# Side-chain swaps in a minibinder against phosphomevalonate dehydratase

The target was the phosphomevalonate dehydratase small subunit-like domain-containing protein from a Thermoprotei archaeon.

Target sequence: MTLVFKARRVFGKDAEGVALISTPLSPLGDIDPESGVVKARDSPAYGERLAGRVLVMRYMKGSTVGTYVLYALGRRGAAPRAIVVERPDPVLVSGCVLGGITLAYGVEQGFFEVVRSGMRIRVSVSTQSVSILDF

Starting binder sequence: GRKELKEQRKKYEEAKKKVEETEKGWKDPTALKNALNVLQEAAKLVLEVVEEIITEKQKGTPEGEEIAKELYELLDKLKKLIPRIFELIFKIMQ

Co-folded model of the target and the binder:
Amino acid sequence: MTLVFKARRVFGKDAEGVALISTPLSPLGDIDPESGVVKARDSPAYGERLAGRVLVMRYMKGSTVGTYVLYALGRRGAAPRAIVVERPDPVLVSGCVLGGITLAYGVEQGFFEVVRSGMRIRVSVSTQSVSILDF
Amino acid sequence: GRKELKEQRKKYEEAKKKVEETEKGWKDPTALKNALNVLQEAAKLVLEVVEEIITEKQKGTPEGEEIAKELYELLDKLKKLIPRIFELIFKIMQ
């Protein structure tokens, strides 16, 4: 069964991957820029690799330097396949553009209430939506 | 539409000029502040361009697709400008 949630915007390429739920991350400090491992001890994603995953968090925090961290992750093949947030910011959007990371933002509240780490997520540019595939 | 494209192109050219001026004056006391300010401007412009690309593509018209194509070209320029700003920041701080 597939649950579909609207996104205000989806930018990048169509993406599919396994969800990794996190508290809001600051790329500088909370993500190892070489390995893409989450270092935020208070996050359910602590110790997980971002590569190939669909990272889910309500928003991103931190400074403009976060753009550079996302860019570096992309170059190293350590970036998540996609990021899904409730609200965007210029730092996140710029980092995703530079890092080649598909970004969905303004996603319906219900998605964040239902999604769990381990679920398969599809992020669709053409339909501007985020789907939970094996619900 | 074309009005937003023209405005966003102008913002890009203004940001590029500030980057070039700061590169020439990288030893000036204000250089780091100027580089950080233009980085913020460029990041905000990326968001504006992304929003406009999606808006134009959602029109479903040949004109909207043409404008989106030009906006993608502008986005490609920003994808080069931002790393250049980081290189400048690193140079100033060494």
């Amino acid at each position: 069964m597939t649950l579909v949630f609207k996104a205000r915007r989806v930018f990048g390429k169509d993406a599919e991957g396994v969800a990794l739920i996190s508290t809001p991350l600051s790329p500088l400090g909370d993500i190892d820029p070489e390995s893409g491992v989450v270092k935020a001890r208070d996050s359910p994603a602590y110790g997980e690799r971002l590569a190939g995953r669909v990272l889910v968090m309500r928003y991103m925090k931190g400074s403009t330097v976060g753009t550079y961290v996302l860019y570096a992750l992309g170059r190293r093949g350590a970036a998540p396949r996609a990021i899904v947030v409730e609200r965007p910011d210029p730092v996140l959007v710029s980092g995703c553009v530079l890092g080649g990371i598909t970004l969905a933002y303004g996603v319906e509240q219900g998605f964040f209430e239902v999604v769990r780490s381990g679920m398969r997520i599809r992020v669709s540019v053409s339909t501007q939506s985020v789907s939970i595939l094996d619900f | 539409g074309r009005k937003e494209l023209k405005e966003q192109r102008k913002k890009y050219e203004e940001a590029k000029k500030k980057v070039e001026e700061t590169e020439k004056g990288w030893k000036d006391p204000t250089a780091l502040k100027n580089a950080l300010n233009v980085l913020q401007e460029a990041a905000k412009l990326v968001l504006e361009v992304v929003e406009e690309i999606i808006t134009e593509k959602q029109k479903g018209t040949p004109e909207g697709e043409e404008i989106a194509k030009e906006l993608y070209e502008l986005l490609d320029k920003l994808k080069k400008l931002i790393p250049r700003i980081f290189e400048l920041i690193f140079k100033i701080m060494q």

All structures and binding outcomes here were computed predictions, and none was measured in an experiment.

## Q58T

Q58, on the binder's second helix, only grazed the target's Q128. The candidate with threonine there was a far poorer predicted binder than the starting design, which was kept. It could not be placed on the target with confidence. So faint a contact does not explain the drop, although threonine's β-branched side chain may have suited the helix less well.

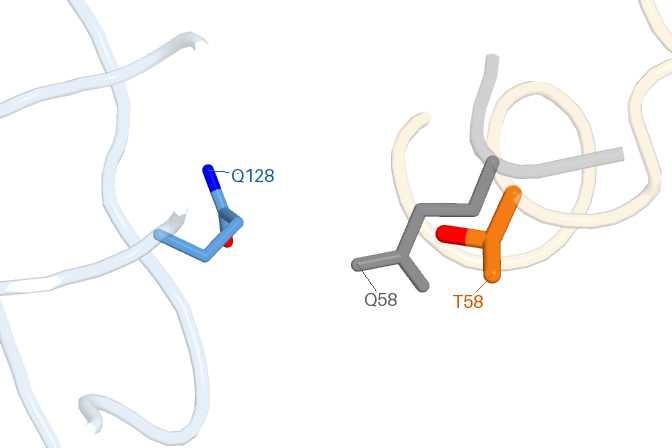
Q58T near the target's Q128, with the old side chain in gray, the new one in orange and target residues in blue. These views use one predicted model apiece and draw its polar contacts as dashes; only those that persist from model to model count as bonds in the text.

## L47I

The binder's L47, also on helix 2, rested against the target's P90 and V93. With isoleucine, the candidate was far inferior by the score and was dropped. No reliable bound arrangement emerged. The two side chains are equal in size, but isoleucine branches nearer the backbone, which suggests that shape mattered here as well as hydrophobicity.

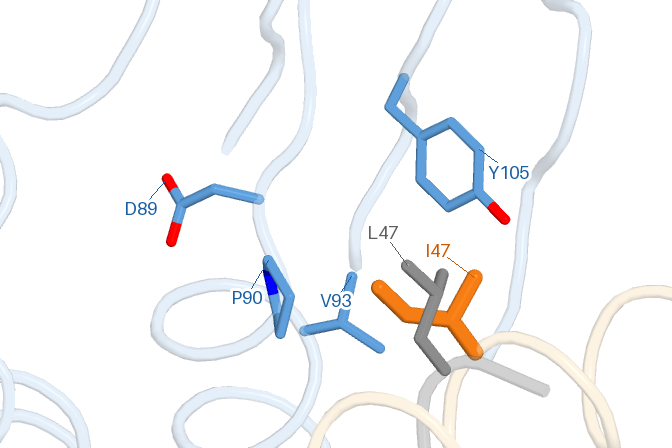
L47I with the target's D89, P90, V93 and Y105.

## L39T

L39, earlier on binder helix 2, leaned on the target's T64. Swapping it for threonine gave a better predicted binder, which became the best design so far. T39 still touched T64, while the backbone hydrogen bond from the binder's A43 to the target's S94 disappeared. A smaller, more polar residue may have suited the target's threonine, though no new contact accounted for the gain.

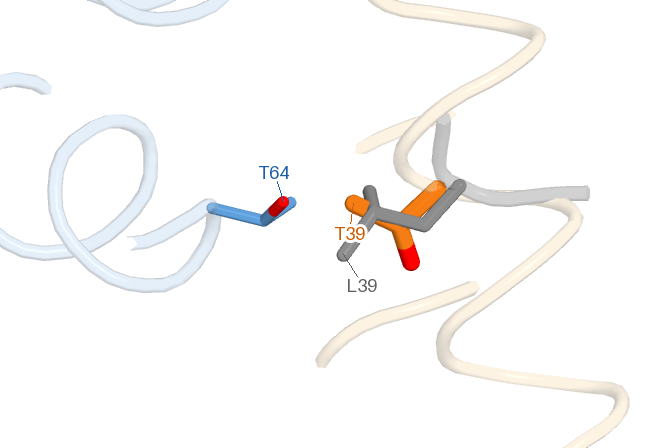
L39T beside the target's T64.

## E70K

E70, on binder helix 3, had no lasting contact with the target. The lysine candidate was superior by the score, and E70K was carried forward alongside L39T. K70 stayed clear of the target too, so the contacts offer no explanation. Reversing the charge may have altered the electrostatics within the binder.

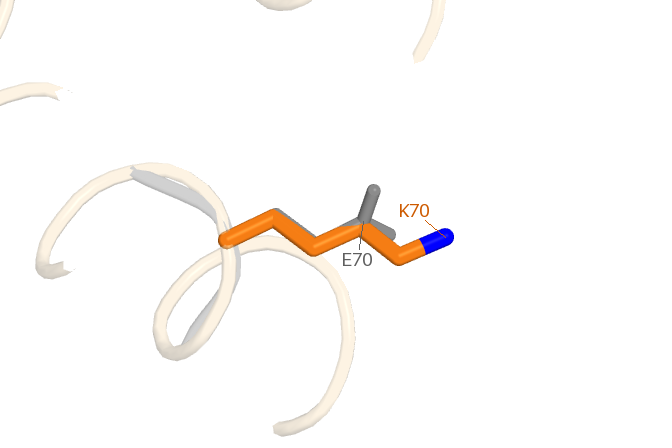
E70K, with no target residue near enough to be drawn.

## E51P

On helix 2, the binder's E51 formed salt bridges with the target's R8 and R9, lay against R9 and Y105, and hydrogen-bonded to Y105. Proline made the candidate a much poorer predicted binder, and it was discarded. Its position on the target was uncertain. Besides removing the carboxylate, proline lacks the backbone NH that a helix needs, so it probably distorted helix 2.

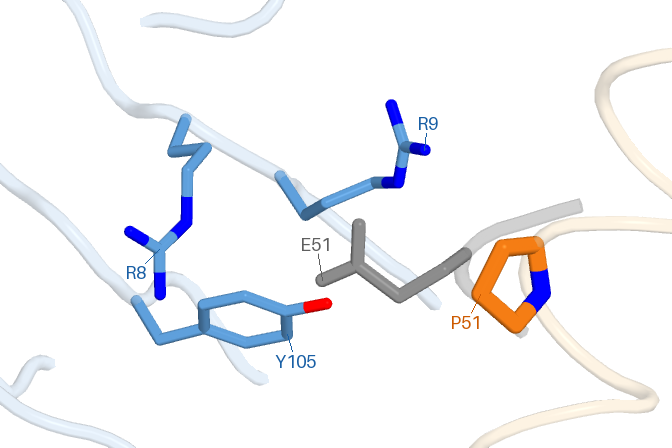
E51P with the target's R8, R9 and Y105.

## F86H

F86, on binder helix 3, lay against the target's T67 and Y68. By the score, the histidine candidate was far inferior to the best design so far, and phenylalanine stayed. No trustworthy complex was obtained. Histidine is smaller and more polar, and it likely could not replace the broad nonpolar face of a phenyl ring.

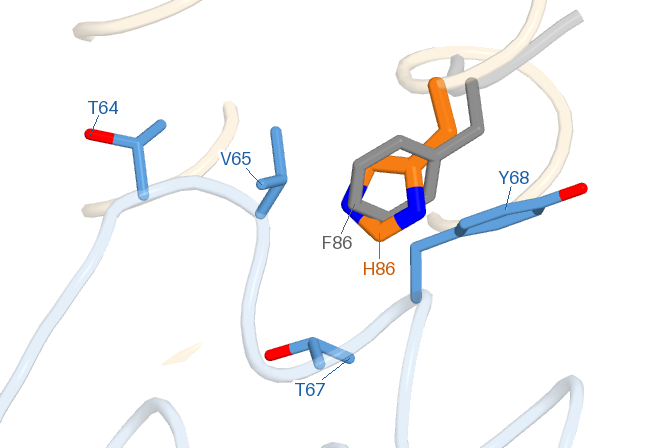
F86H with the target's T64, V65, T67 and Y68.

## P83V

The binder's P83, in helix 3, touched the target's Y71 and L98. The valine candidate was about level by the score, so proline was retained. V83 kept the contact with Y71 but lost L98. Another compact hydrophobic side chain could apparently do much the same job.

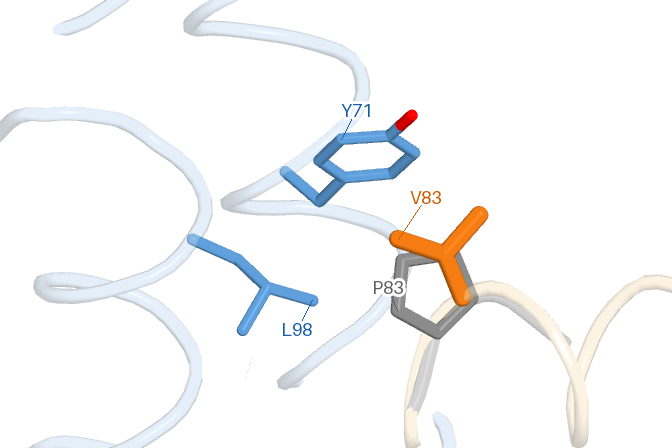
P83V with the target's Y71 and L98.

## V46I

V46, on binder helix 2, nestled against V93, S94 and V97 of a target helix. Isoleucine produced a far poorer predicted binder and was not adopted. I46 still met S94 and V97 but no longer reached V93. Losing a contact on growing larger suggests a tight site, where one extra carbon disturbed the fit between the helices.

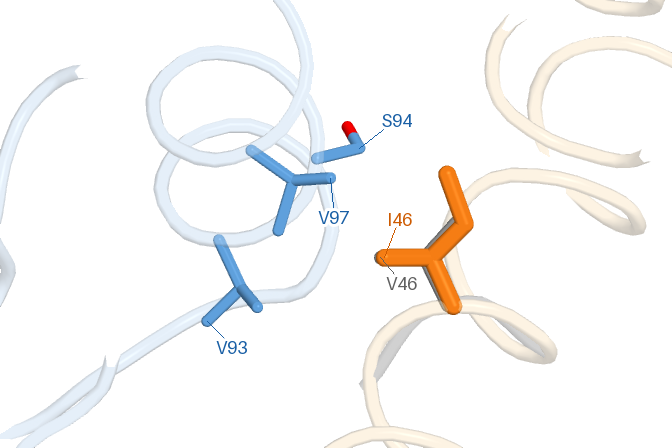
V46I with the target's V93, S94 and V97.

## K79V

The binder's K79, on helix 3, lay across the target's V97 and L98. With valine in its place, the candidate was greatly inferior by the score and was set aside. The complex could not be modelled confidently. Lysine has a long hydrocarbon stem beneath its charge, and valine was probably too short to cover the same hydrophobic surface.

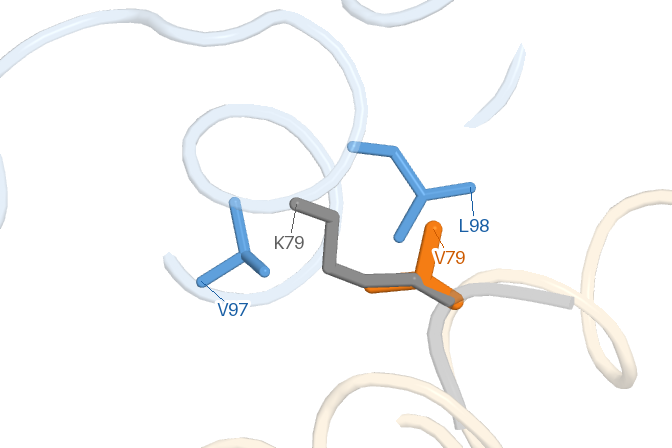
K79V with the target's V97 and L98.

## V50A

V50, on binder helix 2, sat against the target's F11 and V93. Trimming it to alanine gave a much poorer predicted binder, so valine remained. No dependable binding position was found. The missing methyl groups likely left a gap where the binder bridged the target's strand, at F11, and its helix, at V93.

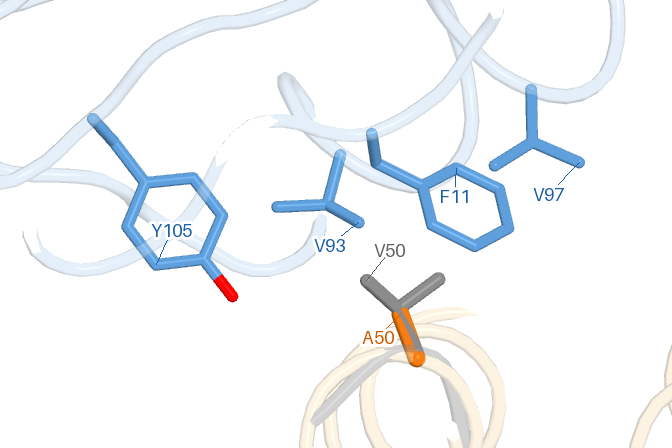
V50A with the target's F11, V93, V97 and Y105.

## P83A

This swap put alanine in place of the binder's P83, which contacted the target's Y71 and L98. The candidate was far inferior by the score and went no further. A83 made no persistent target contact, and the binder's distant I53 lost touch with the target's F11. Since valine had been tolerated, the position seemed to need enough nonpolar bulk to reach Y71, rather than proline's ring in particular.

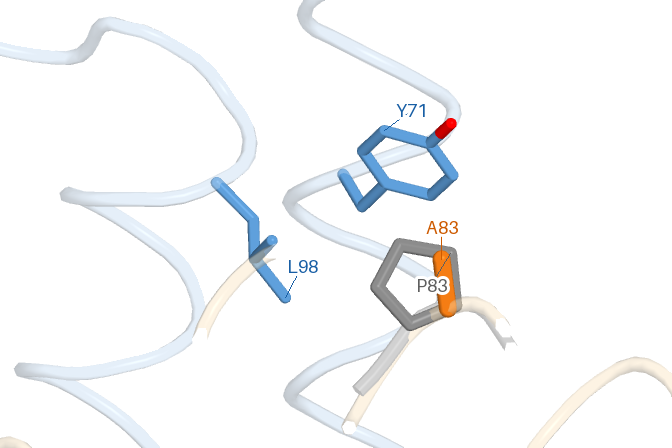
P83A with the target's Y71 and L98.

## A43Q

In the best design so far, A43 on binder helix 2 touched only the target's P90. Glutamine made a better predicted binder, and the swap joined L39T and E70K. Q43 hydrogen-bonded to the target's T67 and the backbone of T64, and packed against P90, V91 and S94. The backbone hydrogen bond to S94 also returned. Glutamine probably filled space that alanine had left empty, while its amide found polar partners.

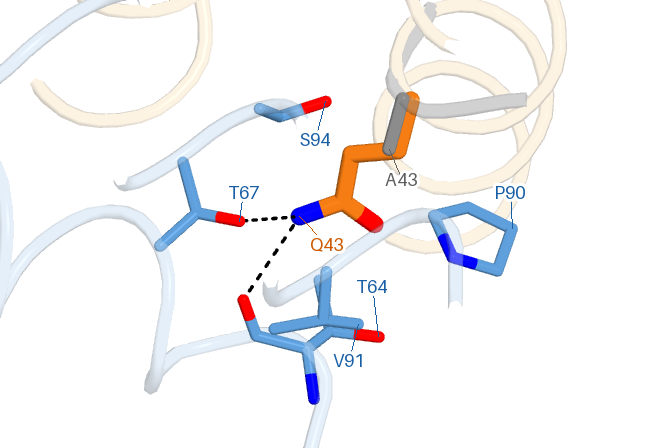
A43Q with the target's T64, T67, P90, V91 and S94.

## Q43H

Histidine replaced the binder's new Q43, which hydrogen-bonded to the target's T64, T67 and S94 and lay against P90 and V91. The result was a far poorer predicted binder, and glutamine was kept. H43 reached all of those residues and still formed hydrogen bonds. Elsewhere, the binder's Q40 gained packing against the target's T64, while its F86 lost a contact it had by then made with the target's V65. The rigid ring may have shifted the binder, but these contacts do not readily explain so large a drop.

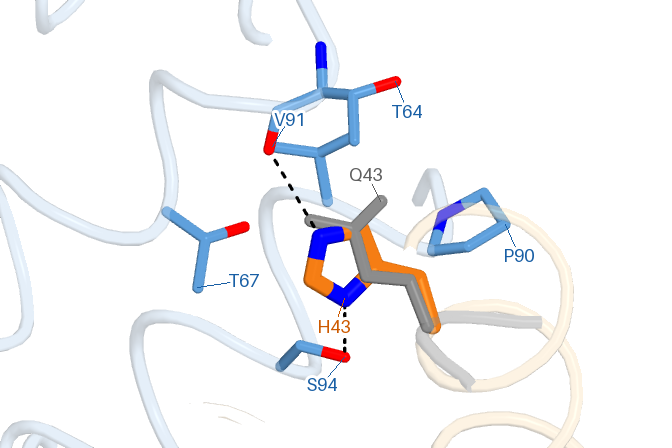
Q43H with the target's T64, T67, P90, V91 and S94.

## K79R

Here the binder's K79, lying over the target's V97 and L98, became arginine. The candidate was neither clearly superior nor inferior by the score, and lysine stayed. R79 touched V97 but not L98. Set beside the valine result, this suggested that a long, flexible, positively charged side chain suited the position, although length and charge were not tested separately.

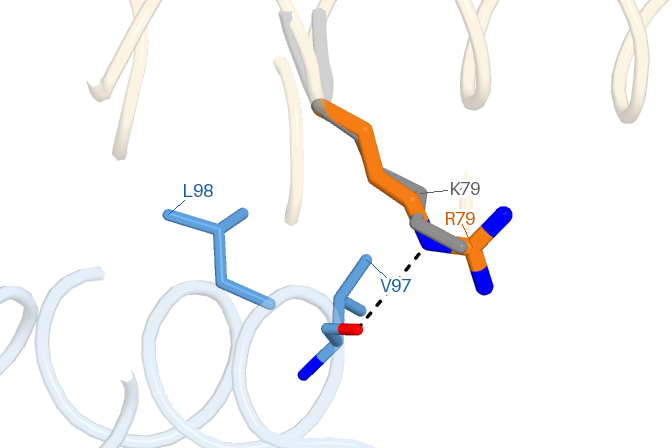
K79R with the target's V97 and L98.

## I82Y

I82, on binder helix 3, rested on the target's L98. The tyrosine candidate proved far inferior by the score and was rejected. Y82 touched the target's T67, S94 and L98 and hydrogen-bonded to S94, while the binder's F86 gained contacts with the target's Y71 and L98. However, the binder's Q43 stopped packing against S94, and its P83 lost both Y71 and L98. The large ring probably made its contacts by displacing neighbors that had fitted well.

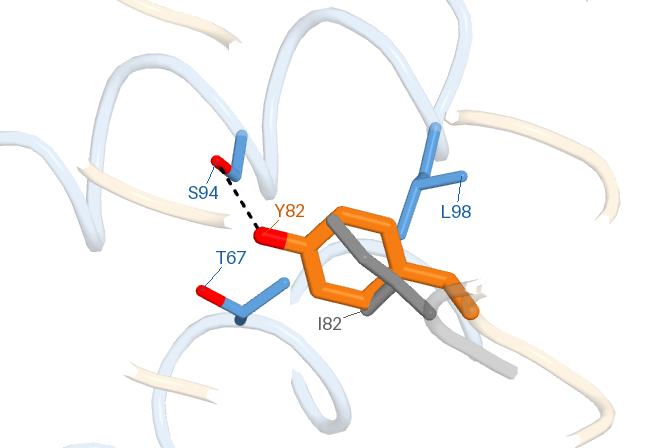
I82Y with the target's T67, S94 and L98.

## E51S

Serine replaced the binder's E51, the partner of the target's R8, R9 and Y105. The candidate was a comparable predicted binder, and glutamate was retained. The salt bridges vanished, but S51 hydrogen-bonded to R9, including through the backbone, and the binder's L47 now reached Y105. These contacts may have compensated. The negative charge thus appeared dispensable, which points to helix distortion as the likelier problem with proline.

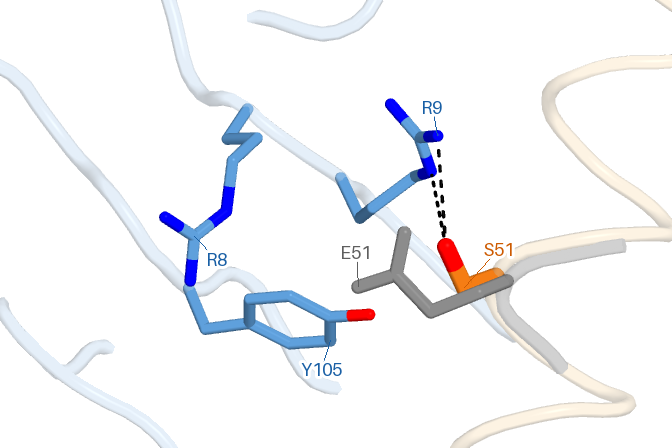
E51S with the target's R8, R9 and Y105.

## Q43R

The binder's Q43, set among the target's T64, T67, P90, V91 and S94, was swapped for arginine. This was a much poorer predicted binder and was not carried forward. R43 kept the hydrogen bonds involving the backbone, to T64 and S94, but lost the one to T67. The binder's T39 also parted from the target's T64, and its V46 from V93. Like histidine, arginine was probably too bulky for a space that glutamine fitted.

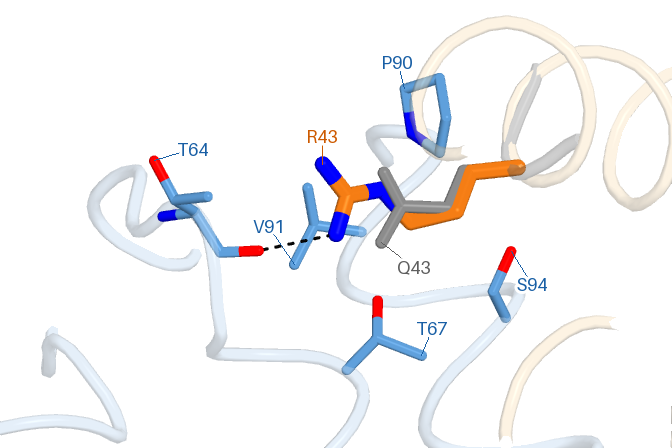
Q43R with the target's T64, T67, P90, V91 and S94.

## The resulting design

The best design overall carried L39T, A43Q and E70K. It was a far better predicted binder than the start, and its interface was modelled with confidence.

Final binder sequence: GRKELKEQRKKYEEAKKKVEETEKGWKDPTALKNALNVTQEAQKLVLEVVEEIITEKQKGTPEGEEIAKKLYELLDKLKKLIPRIFELIFKIMQ

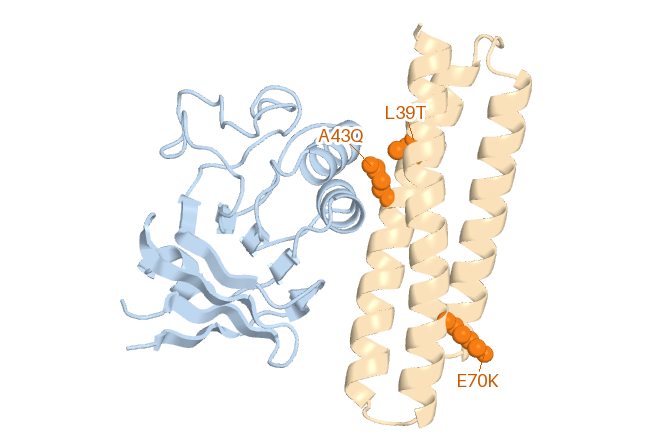
The whole final complex, with the target in pale blue, the binder in pale orange and the side chains that differ from the start as orange spheres.

## What this target wants from a binder

The predictions favored closely fitted hydrophobic side chains on binder helices 2 and 3. V46, L47 and V50 covered the target's F11, P90, V93, S94 and V97, while I82, P83 and F86 met its V65, T67, Y68, Y71 and L98. Valine could stand in for P83, and a long lysine or arginine suited binder position 79. The binder's I53, I54, Y72, L75 and F90 added packing but were never varied.

Near the target's T64 and T67, the predictions preferred modestly sized polar residues: threonine at binder position 39 and glutamine at 43. Facing the target's R9, either glutamate or serine served at 51. Lysine at 70 and glutamine at 58 were also favored, for reasons the contacts did not reveal.

The predictions argued against shrinking binder positions 50, 79 or 83, adding bulk at 46 or 82, or going beyond glutamine's size at 43. They also disfavored isoleucine at 47, histidine at 86 and proline at 51. A new contact was no guarantee of better predicted binding, especially when neighboring residues lost theirs.